# Engineering an antibody Fv against a divalent cation tolerance protein

The target is a divalent cation tolerance protein from Micrococcales, possibly one domain of it.

Target sequence: MSAPVPGHDLLEVRISAPAEHAQRLARLLVEERLAACAQVLPNMTSTFRWDGQVATELEQLILAKTHRSRFAAILERVGAEHPYDVPEILAVPIVDVSESYAAWLATEVGAATDPTDPTDTRDTTGRGDT

Starting Fv: VH: QVQLQESGPGLVKPSETLSLTCTVSGFSAANHNWHWVRQAPGKGLEWLGVIKSNGHTFYNTPFTSRLTISVDTSKNQFSLKLSSVTAADTAVYYCARQYRGTIDHWGQGTLVTVSS VL: EIVLTQSPDFQSVTPKEKVTITCRASQSVNSAVHWYQQKPDQSPKLLIKHTSQLMSGIPSRFSGSGSGTDFTLTINSLEAEDAATYYCQQAYSTRWTFGQGTKLEIK

Predicted complex (target, then binder):
Amino acid sequence: MSAPVPGHDLLEVRISAPAEHAQRLARLLVEERLAACAQVLPNMTSTFRWDGQVATELEQLILAKTHRSRFAAILERVGAEHPYDVPEILAVPIVDVSESYAAWLATEVGAATDPTDPTDTRDTTGRGDT
Amino acid sequence: QVQLQESGPGLVKPSETLSLTCTVSGFSAANHNWHWVRQAPGKGLEWLGVIKSNGHTFYNTPFTSRLTISVDTSKNQFSLKLSSVTAADTAVYYCARQYRGTIDHWGQGTLVTVSS
Amino acid sequence: EIVLTQSPDFQSVTPKEKVTITCRASQSVNSAVHWYQQKPDQSPKLLIKHTSQLMSGIPSRFSGSGSGTDFTLTINSLEAEDAATYYCQQAYSTRWTFGQGTKLEIK
């Protein structure tokens, strides 16, 4: 067994959605390489304040494993497709991860990187991959 | 206590632009999705479009070239512009607030007649 | 475009009878179907959300069921006040659509 490795900018993105949309959004995230994995947890009851009242709603939770470089694209893409007016879309940092999972995750979402994008890390050779 | 009220001209000439405003009272226009729905006399409900809280707009396909929905949060209002109207655009126009995939508040509706 | 086709277009019914209104979608909408009631000269009113979830204040004689493409609104033991036009609506697509409506009249 190996010691855990740092997450190296890996995120778990959490998205609440009604049951009829959660699977579709999870599929969209993986198909477009915005996430390497998207898990759907059914049968969640959410309690929150809205319009000055406490509301209770049945929802599902999407847990998406991704890289920090994809978060802005997730916000834009899910925001356009999400049925809610103020959807819950948030990220939790992965502090420690198994080395093989981290490598797989980064590969799956890095393959969708647009090479013409002028952002910081277009150079995939900088990873030292074999 | 939450109220939506449509306002604008009740009569619009053919080929001109139909322009309506929905005034939101009792809560903020920010952080909501806002819809326009119309109903021709004696006919069913027709969804026109939405402006989402993040500024994205989606229009019913036949209207994509003629329809603009916008929001002015400083005035607590959102609006509809429909260009190049014909008699077929005569209808009662409703503004509506979305709540989690449904409409939880409707305006009273305003009749717009397109006639020369 | 997702088309919703309601059946029947019109029905004249006796009080206390059971009424069934159907809504068929041209493609799967999962359970993202909502039902509205519109009485003459009034704005529509949401009755049922997400196929089967009855809104607060709606009488228990109303119920909804279905999934995928086939959905049903049921009124058990119709009351005179239920005379109205009923619309199904899909919210599966970001471009919403309504059914053409079903008008109920009481004999």
């Amino acid at each position: 067994m190996s010691a855990p490795v740092p997450g190296h900018d890996l995120l778990e993105v959490r998205i609440s959605a009604p049951a009829e949309h959660a699977q579709r959004l999870a599929r969209l995230l993986v198909e477009e390489r915005l996430a390497a994995c998207a898990q759907v947890l059914p049968n969640m009851t959410s309690t929150f304040r809205w319009d000055g009242q406490v509301a209770t709603e049945l929802e599902q939770l999407i847990l998406a494993k991704t890289h920090r470089s994809r978060f802005a694209a997730i916000l834009e893409r899910v925001g356009a497709e999400h049925p809610y007016d103020v959807p819950e879309i948030l990220a939790v940092p992965i502090v420690d991860v198994s080395e093989s999972y981290a490598a797989w995750l980064a590969t799956e979402v890095g393959a969708a990187t647009d090479p013409t994008d002028p952002t910081d890390t277009r150079d995939t050779t900088g990873r030292g991959d074999t | 206590q939450v109220q939506l009220q449509e306002s604008g001209p009740g009569l619009v000439k053919p080929s001109e632009t139909l322009s309506l405003t929905c005034t939101v009272s009792g809560f903020s226009a920010a952080n909501h999705n806002w819809h326009w729905v119309r109903q021709a006399p004696g006919k069913g409900l027709e969804w026109l479009g939405v402006i989402k809280s993040n500024g994205h707009t989606f229009y019913n396909t036949p209207f994509t070239s003629r329809l603009t929905i916008s929001v002015d949060t400083s005035k607590n209002q959102f609006s509809l512009k429909l260009s190049s109207v014909t008699a077929a655009d005569t209808a009662v126009y409703y503004c509506a607030r979305q709540y989690r995939g449904t409409i939880d508040h409707w305006g009273q509706g305003t009749l717009v007649t397109v006639s020369s | 475009e997702i088309v919703l086709t309601q059946s029947p277009d019109f029905q004249s019914v006796t009080p206390k009878e059971k009424v069934t209104i159907t809504c068929r979608a041209s493609q799967s909408v999962n359970s993202a179907v909502h039902w509205y009631q519109q009485k003459p000269d009034q704005s529509p009113k949401l009755l049922i959300k997400h196929t089967s979830q009855l809104m607060s204040g709606i009488p228990s004689r109303f119920s909804g069921s279905g999934s995928g493409t086939d959905f049903t609104l049921t009124i058990n033991s119709l009351e005179a006040e239920d005379a109205a036009t009923y619309y199904c609506q899909q919210a599966y697509s970001t471009r919403w659509t309504f059914g053409q409506g079903t008008k109920l009249e009481i004999k």

The site spans helical residues (E20, H21, R24, G79 to E81), strand residues (including F48, W50, E57, E59) and loops (including D51 and H82 to V86). It mixes acids with aromatic rings.

Binder residues always carry VH or VL, and unprefixed residues are the target's. Numbering is sequential along each chain. All structures and outcomes here are computed, not measured, so real binding may differ.

## Round 1: VH R100M and VL N30K

Set against the starting Fv, our initial working design, this variant has indistinguishable predicted binding and is not kept. In CDR-H3, VH R100 lies against F48, E57 and Y84, forming a salt bridge with E59 and a hydrogen bond with Y84. Methionine retains only the packing. In CDR-L1, VL K30 still touches E20 but loses asparagine's bond to its backbone. These polar links may be dispensable while the packing survives.

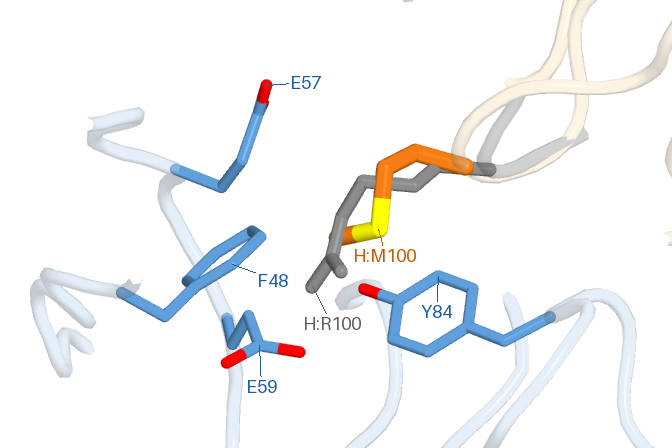
VH R100M is shown with the old side chain gray, the new one orange, and target F48, E57, E59 and Y84 blue. Throughout, dashed lines are the polar contacts of just the one model drawn; the discussion ignores those that don't recur across predictions.

## Round 2: VH K52Y and VH Y99V

This variant behaves as a compromised binder in the prediction and is dropped. VH K52 in CDR-H2 hydrogen-bonds to the backbone of G79, A80 and H82, while VH Y99 in CDR-H3 rests on W50 and bonds to E57. The variant cannot be placed reliably, so its contacts are unknown. Either edit could be responsible: tyrosine poorly mimics lysine's charged tip, and valine has no ring or hydroxyl.

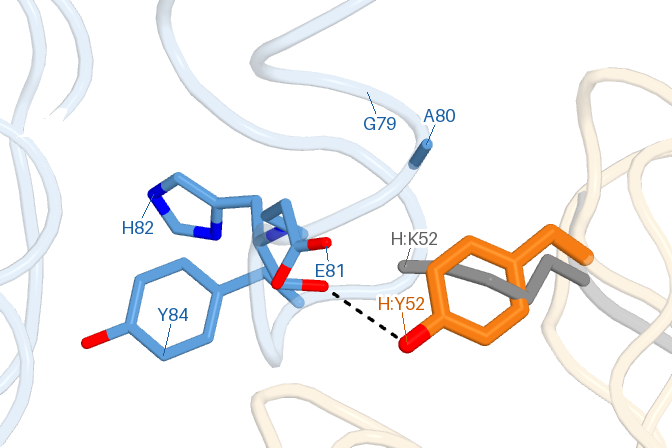
VH K52Y is shown with target G79, A80 and H82.

## Round 3: VH H32R and VH N54G

With these edits, predicted affinity holds, and the working design stays unchanged. In CDR-H1, VH R32 keeps histidine's contact with W50 and also reaches V86. In CDR-H2, VH N54 only grazes G79 and A80, and glycine makes no lasting contact. Little seems gained or lost.

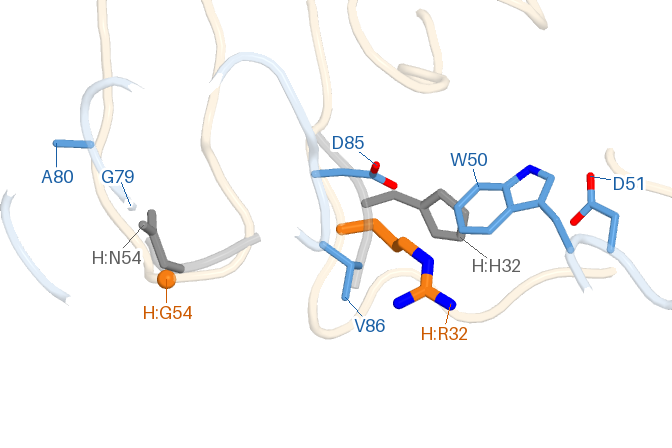
VH H32R and VH N54G are shown with target W50, G79, A80 and V86.

## Round 4: VH Q98Y

VH Q98Y seems to diminish predicted affinity and is discarded. This CDR-H3 glutamine hydrogen-bonds to the P83 backbone, whereas the tyrosine variant has no dependable binding arrangement. A bulky ring may not fit where the slender amide does.

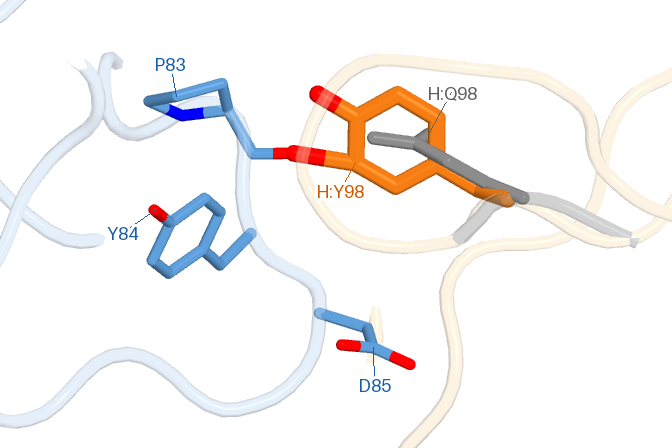
VH Q98Y is shown with target P83, Y84 and D85.

## Round 5: VH R100L and VL A32Y

Introduced into the working design, this pair is a setback for modelled binding and is dropped. VH R100 covers F48, E57 and Y84, and VL A32 in CDR-L1 sits against E20, but their replacements' contacts are uncertain. Branched leucine may follow arginine's path less well than methionine does, or tyrosine may crowd E20.

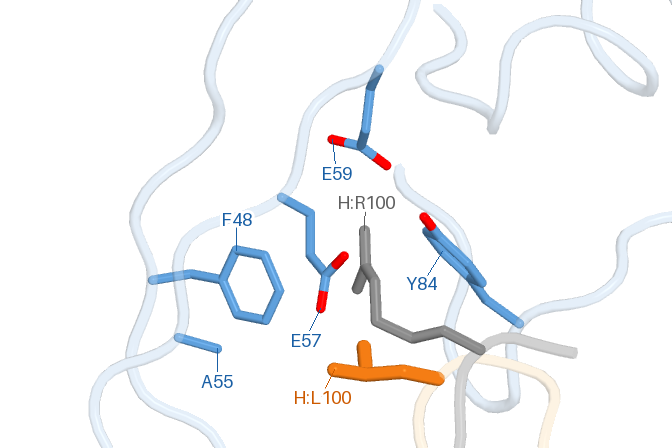
VH R100L is shown with target F48, E57, E59 and Y84.

## Round 6: VL A91D

The VL A91D change helps predicted binding and enters the working design. This CDR-L3 position keeps its backbone hydrogen bond to H21, and aspartate adds one through its side chain. Elsewhere, VH H32 gains a bond to D85, while VH Y99 loses its packing against E57. The new bonds apparently outweigh both that loss and the cost of placing an acid near E20.

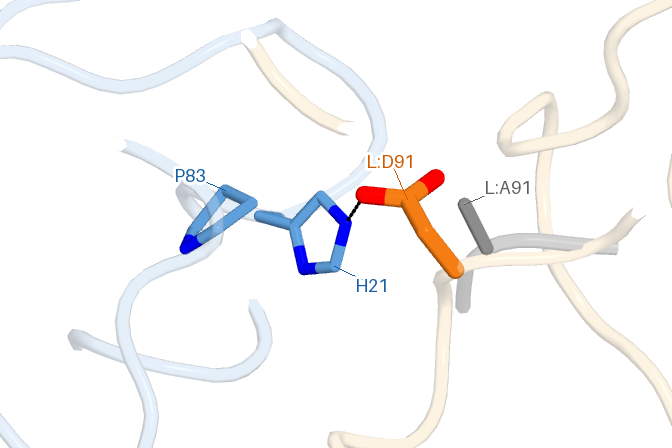
VL A91D is shown with target H21 and P83.

## Round 7: VH K52N and VH R100G

Compared with the working design, this variant's computed binding is far inferior, and it is rejected. The contacts at stake are those of VH K52 with A80 and the H82 backbone, and those of VH R100 with F48, E57, E59 and Y84. No trustworthy placement emerges for the variant. Asparagine may be too short, and glycine offers no side chain to pack, but their effects cannot be separated.

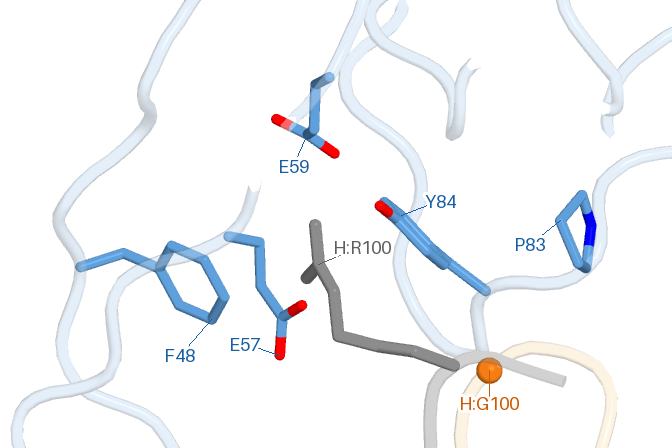
VH R100G is shown with target F48, E57, E59 and Y84.

## Round 8: VH H56N and VH Q98W

This variant behaves as a weaker binder in the model and is set aside. VH H56 in CDR-H2 bonds to E76 and leans on A80, and asparagine does neither. VH W98 keeps the P83 backbone bond and adds packing there, but VH K52, VH S53 and VL D91 lose backbone-mediated bonds to H82, D85 and H21, respectively. Together with round 4, this suggests that large rings at VH 98 disturb the fit, though VH H56N may contribute.

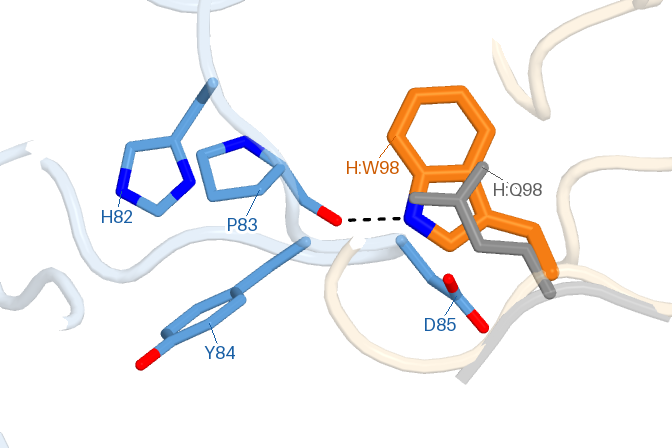
VH Q98W is shown with target H82, P83, Y84 and D85.

## Round 9: VL N30Y and VL K49Y

As a result of these edits, expected affinity decreases, so neither is kept. VL Y30 touches E20 without asparagine's bond to the backbone. In the framework, VL K49 trades its E57 salt bridge for tyrosine's hydrogen bond. VH G101 also loses its backbone bond to P83, and VL H50 its packing against E20. Since round 1 tolerates losing the VL N30 bond, added bulk or lost charge pairing seems the likelier cause.

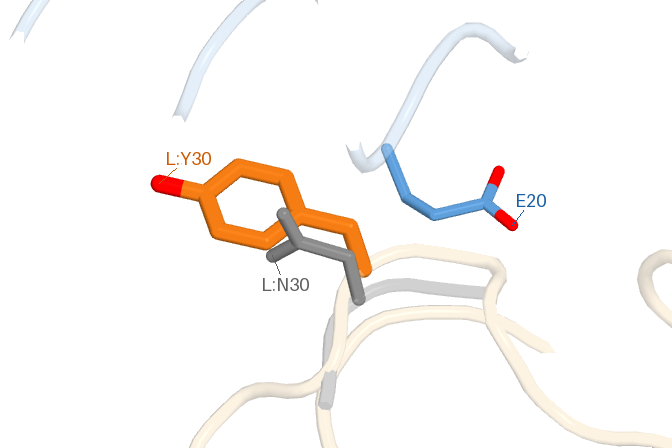
VL N30Y is shown with target E20.

## Round 10: VH H56L and VL S31T

This pair seems to enhance predicted affinity, and both edits are carried forward. VH L56 gives up histidine's E76 bond but stays against A80, a natural nonpolar partner. In CDR-L1, VL T31 hydrogen-bonds to E20, which serine only brushes. VH Y99 regains its E57 packing, and VL N30 loses its bond to the E20 backbone. Either edit, or both, may supply the gain.

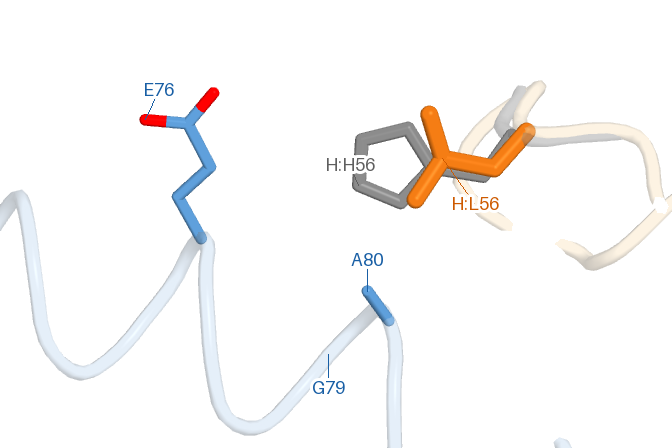
VH H56L is shown with target E76, G79 and A80.

## Round 11: VH S53H

Introduced alone, VH S53H is a setback for computed binding and is not retained. In CDR-H2, histidine preserves serine's bond to the D85 backbone and adds packing there. However, VH N54 loses a bond to the G79 backbone, and VL T94 loses its packing against E81. The larger residue may shift the Fv enough to loosen these contacts.

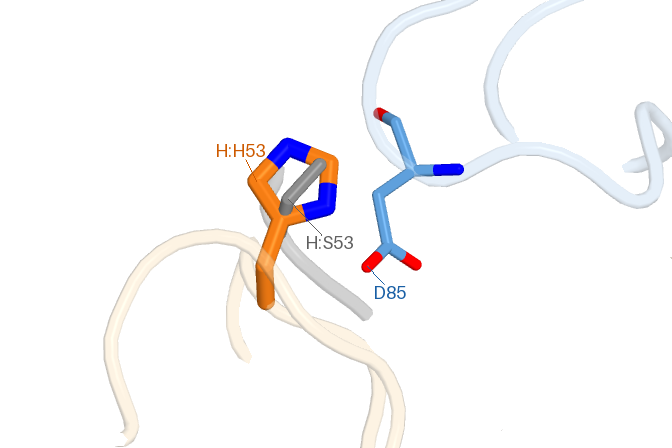
VH S53H is shown with target D85.

## Round 12: VL V29I and VL T94S

These changes are neutral for predicted binding, and the working design stands. Neither valine nor isoleucine at VL 29 in CDR-L1 engages the target consistently. In CDR-L3, VL S94 swaps threonine's E81 packing for a hydrogen bond to the A80 backbone, plausibly an even trade.

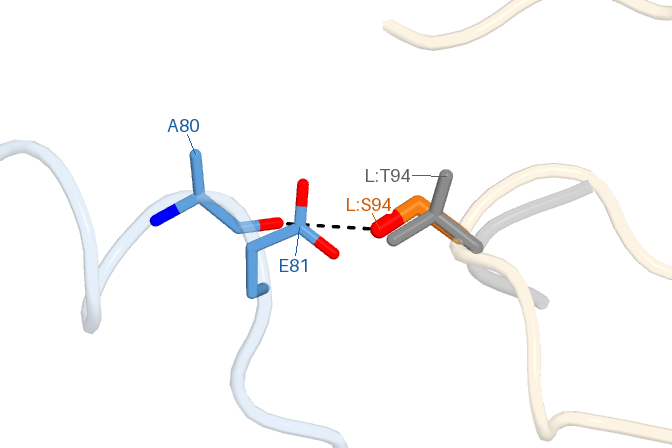
VL T94S is shown with target A80 and E81.

## Round 13: VH N33F and VL Y92Q

Set against the working design, this variant has inferior modelled binding and is dropped. In CDR-H1, VH F33 keeps asparagine's D85 contact and adds Y84. In CDR-L3, VL Y92 lies against R24, whereas glutamine only skims H21 and R24. The CDR-H2 region also loosens, as VH K52 and VH N54 lose bonds to the target backbone and VH F58 leaves A80. Crowding by the new ring or loss of the old one could explain the result.

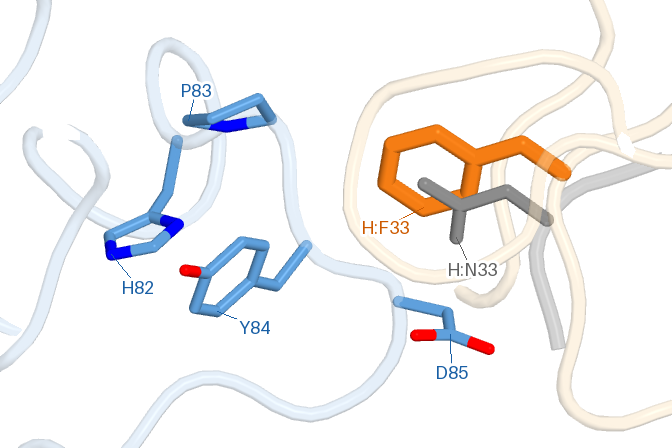
VH N33F is shown with target H82, P83, Y84 and D85.

## Round 14: VH H32R and VH Q98N

This variant behaves as a greatly improved binder in the prediction and becomes the working design. VH H32 touches W50 and hydrogen-bonds to D85. Arginine keeps W50 and forms salt bridges with D51 and D85. VH N98 preserves glutamine's P83 backbone bond and adds a bond to D85, which the VH N33 backbone now also engages.

In round 3, VH H32R appears in a different background with neither these salt bridges nor a gain. The shorter amide at VH 98 may help organize this network, but neither edit is tested alone.

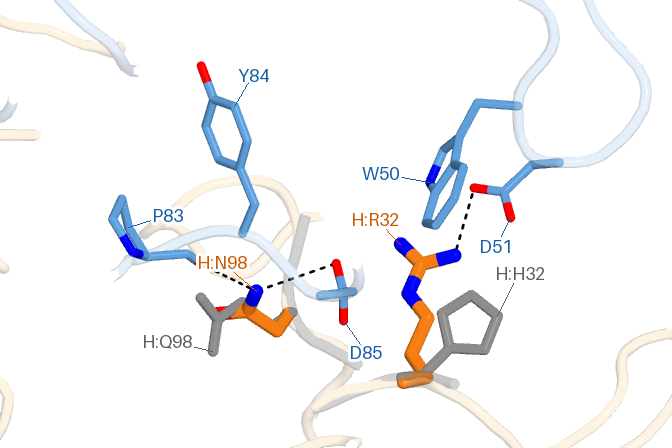
VH H32R and VH Q98N are shown with target W50, D51, P83 and D85.

## What this target wants from a binder

The best design carries VH H32R, VH H56L, VH Q98N, VL S31T and VL A91D, and its predicted binding is far better than the starting Fv's.

Final Fv: VH: QVQLQESGPGLVKPSETLSLTCTVSGFSAANRNWHWVRQAPGKGLEWLGVIKSNGLTFYNTPFTSRLTISVDTSKNQFSLKLSSVTAADTAVYYCARNYRGTIDHWGQGTLVTVSS VL: EIVLTQSPDFQSVTPKEKVTITCRASQSVNTAVHWYQQKPDQSPKLLIKHTSQLMSGIPSRFSGSGSGTDFTLTINSLEAEDAATYYCQQDYSTRWTFGQGTKLEIK

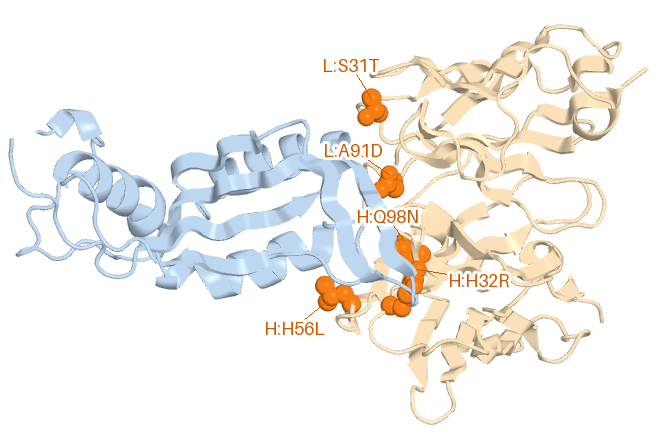
The final complex shows the target pale blue, the binder pale orange, and side chains that differ from the start as orange spheres.

The predictions favor positive charges facing the target's acids: VH R32 at D51 and D85, VH R97 at D51, and VL K49 at E57. Along the H82 to D85 loop, they favor hydrogen bonding from VH K52 and the compact VH N33, VH S53 and VH N98. The aromatic patch suits VH Y99 and a long side chain at VH 100, where methionine appears tolerable. On the helices, the favored combination is nonpolar VH L56 at A80, polar VL T31 at E20, VL D91 at H21, and aromatic VL Y92 at R24.

The clearest edits to avoid are VH Q98Y and VH S53H, each of which lowers predicted binding alone. Paired edits also caution against rings at VH 33 or VL 32, glycine at VH 100, and replacing VH K52 or VL K49. Extra local packing from a bulky residue often comes with lost contacts elsewhere, so check the whole interface after each edit.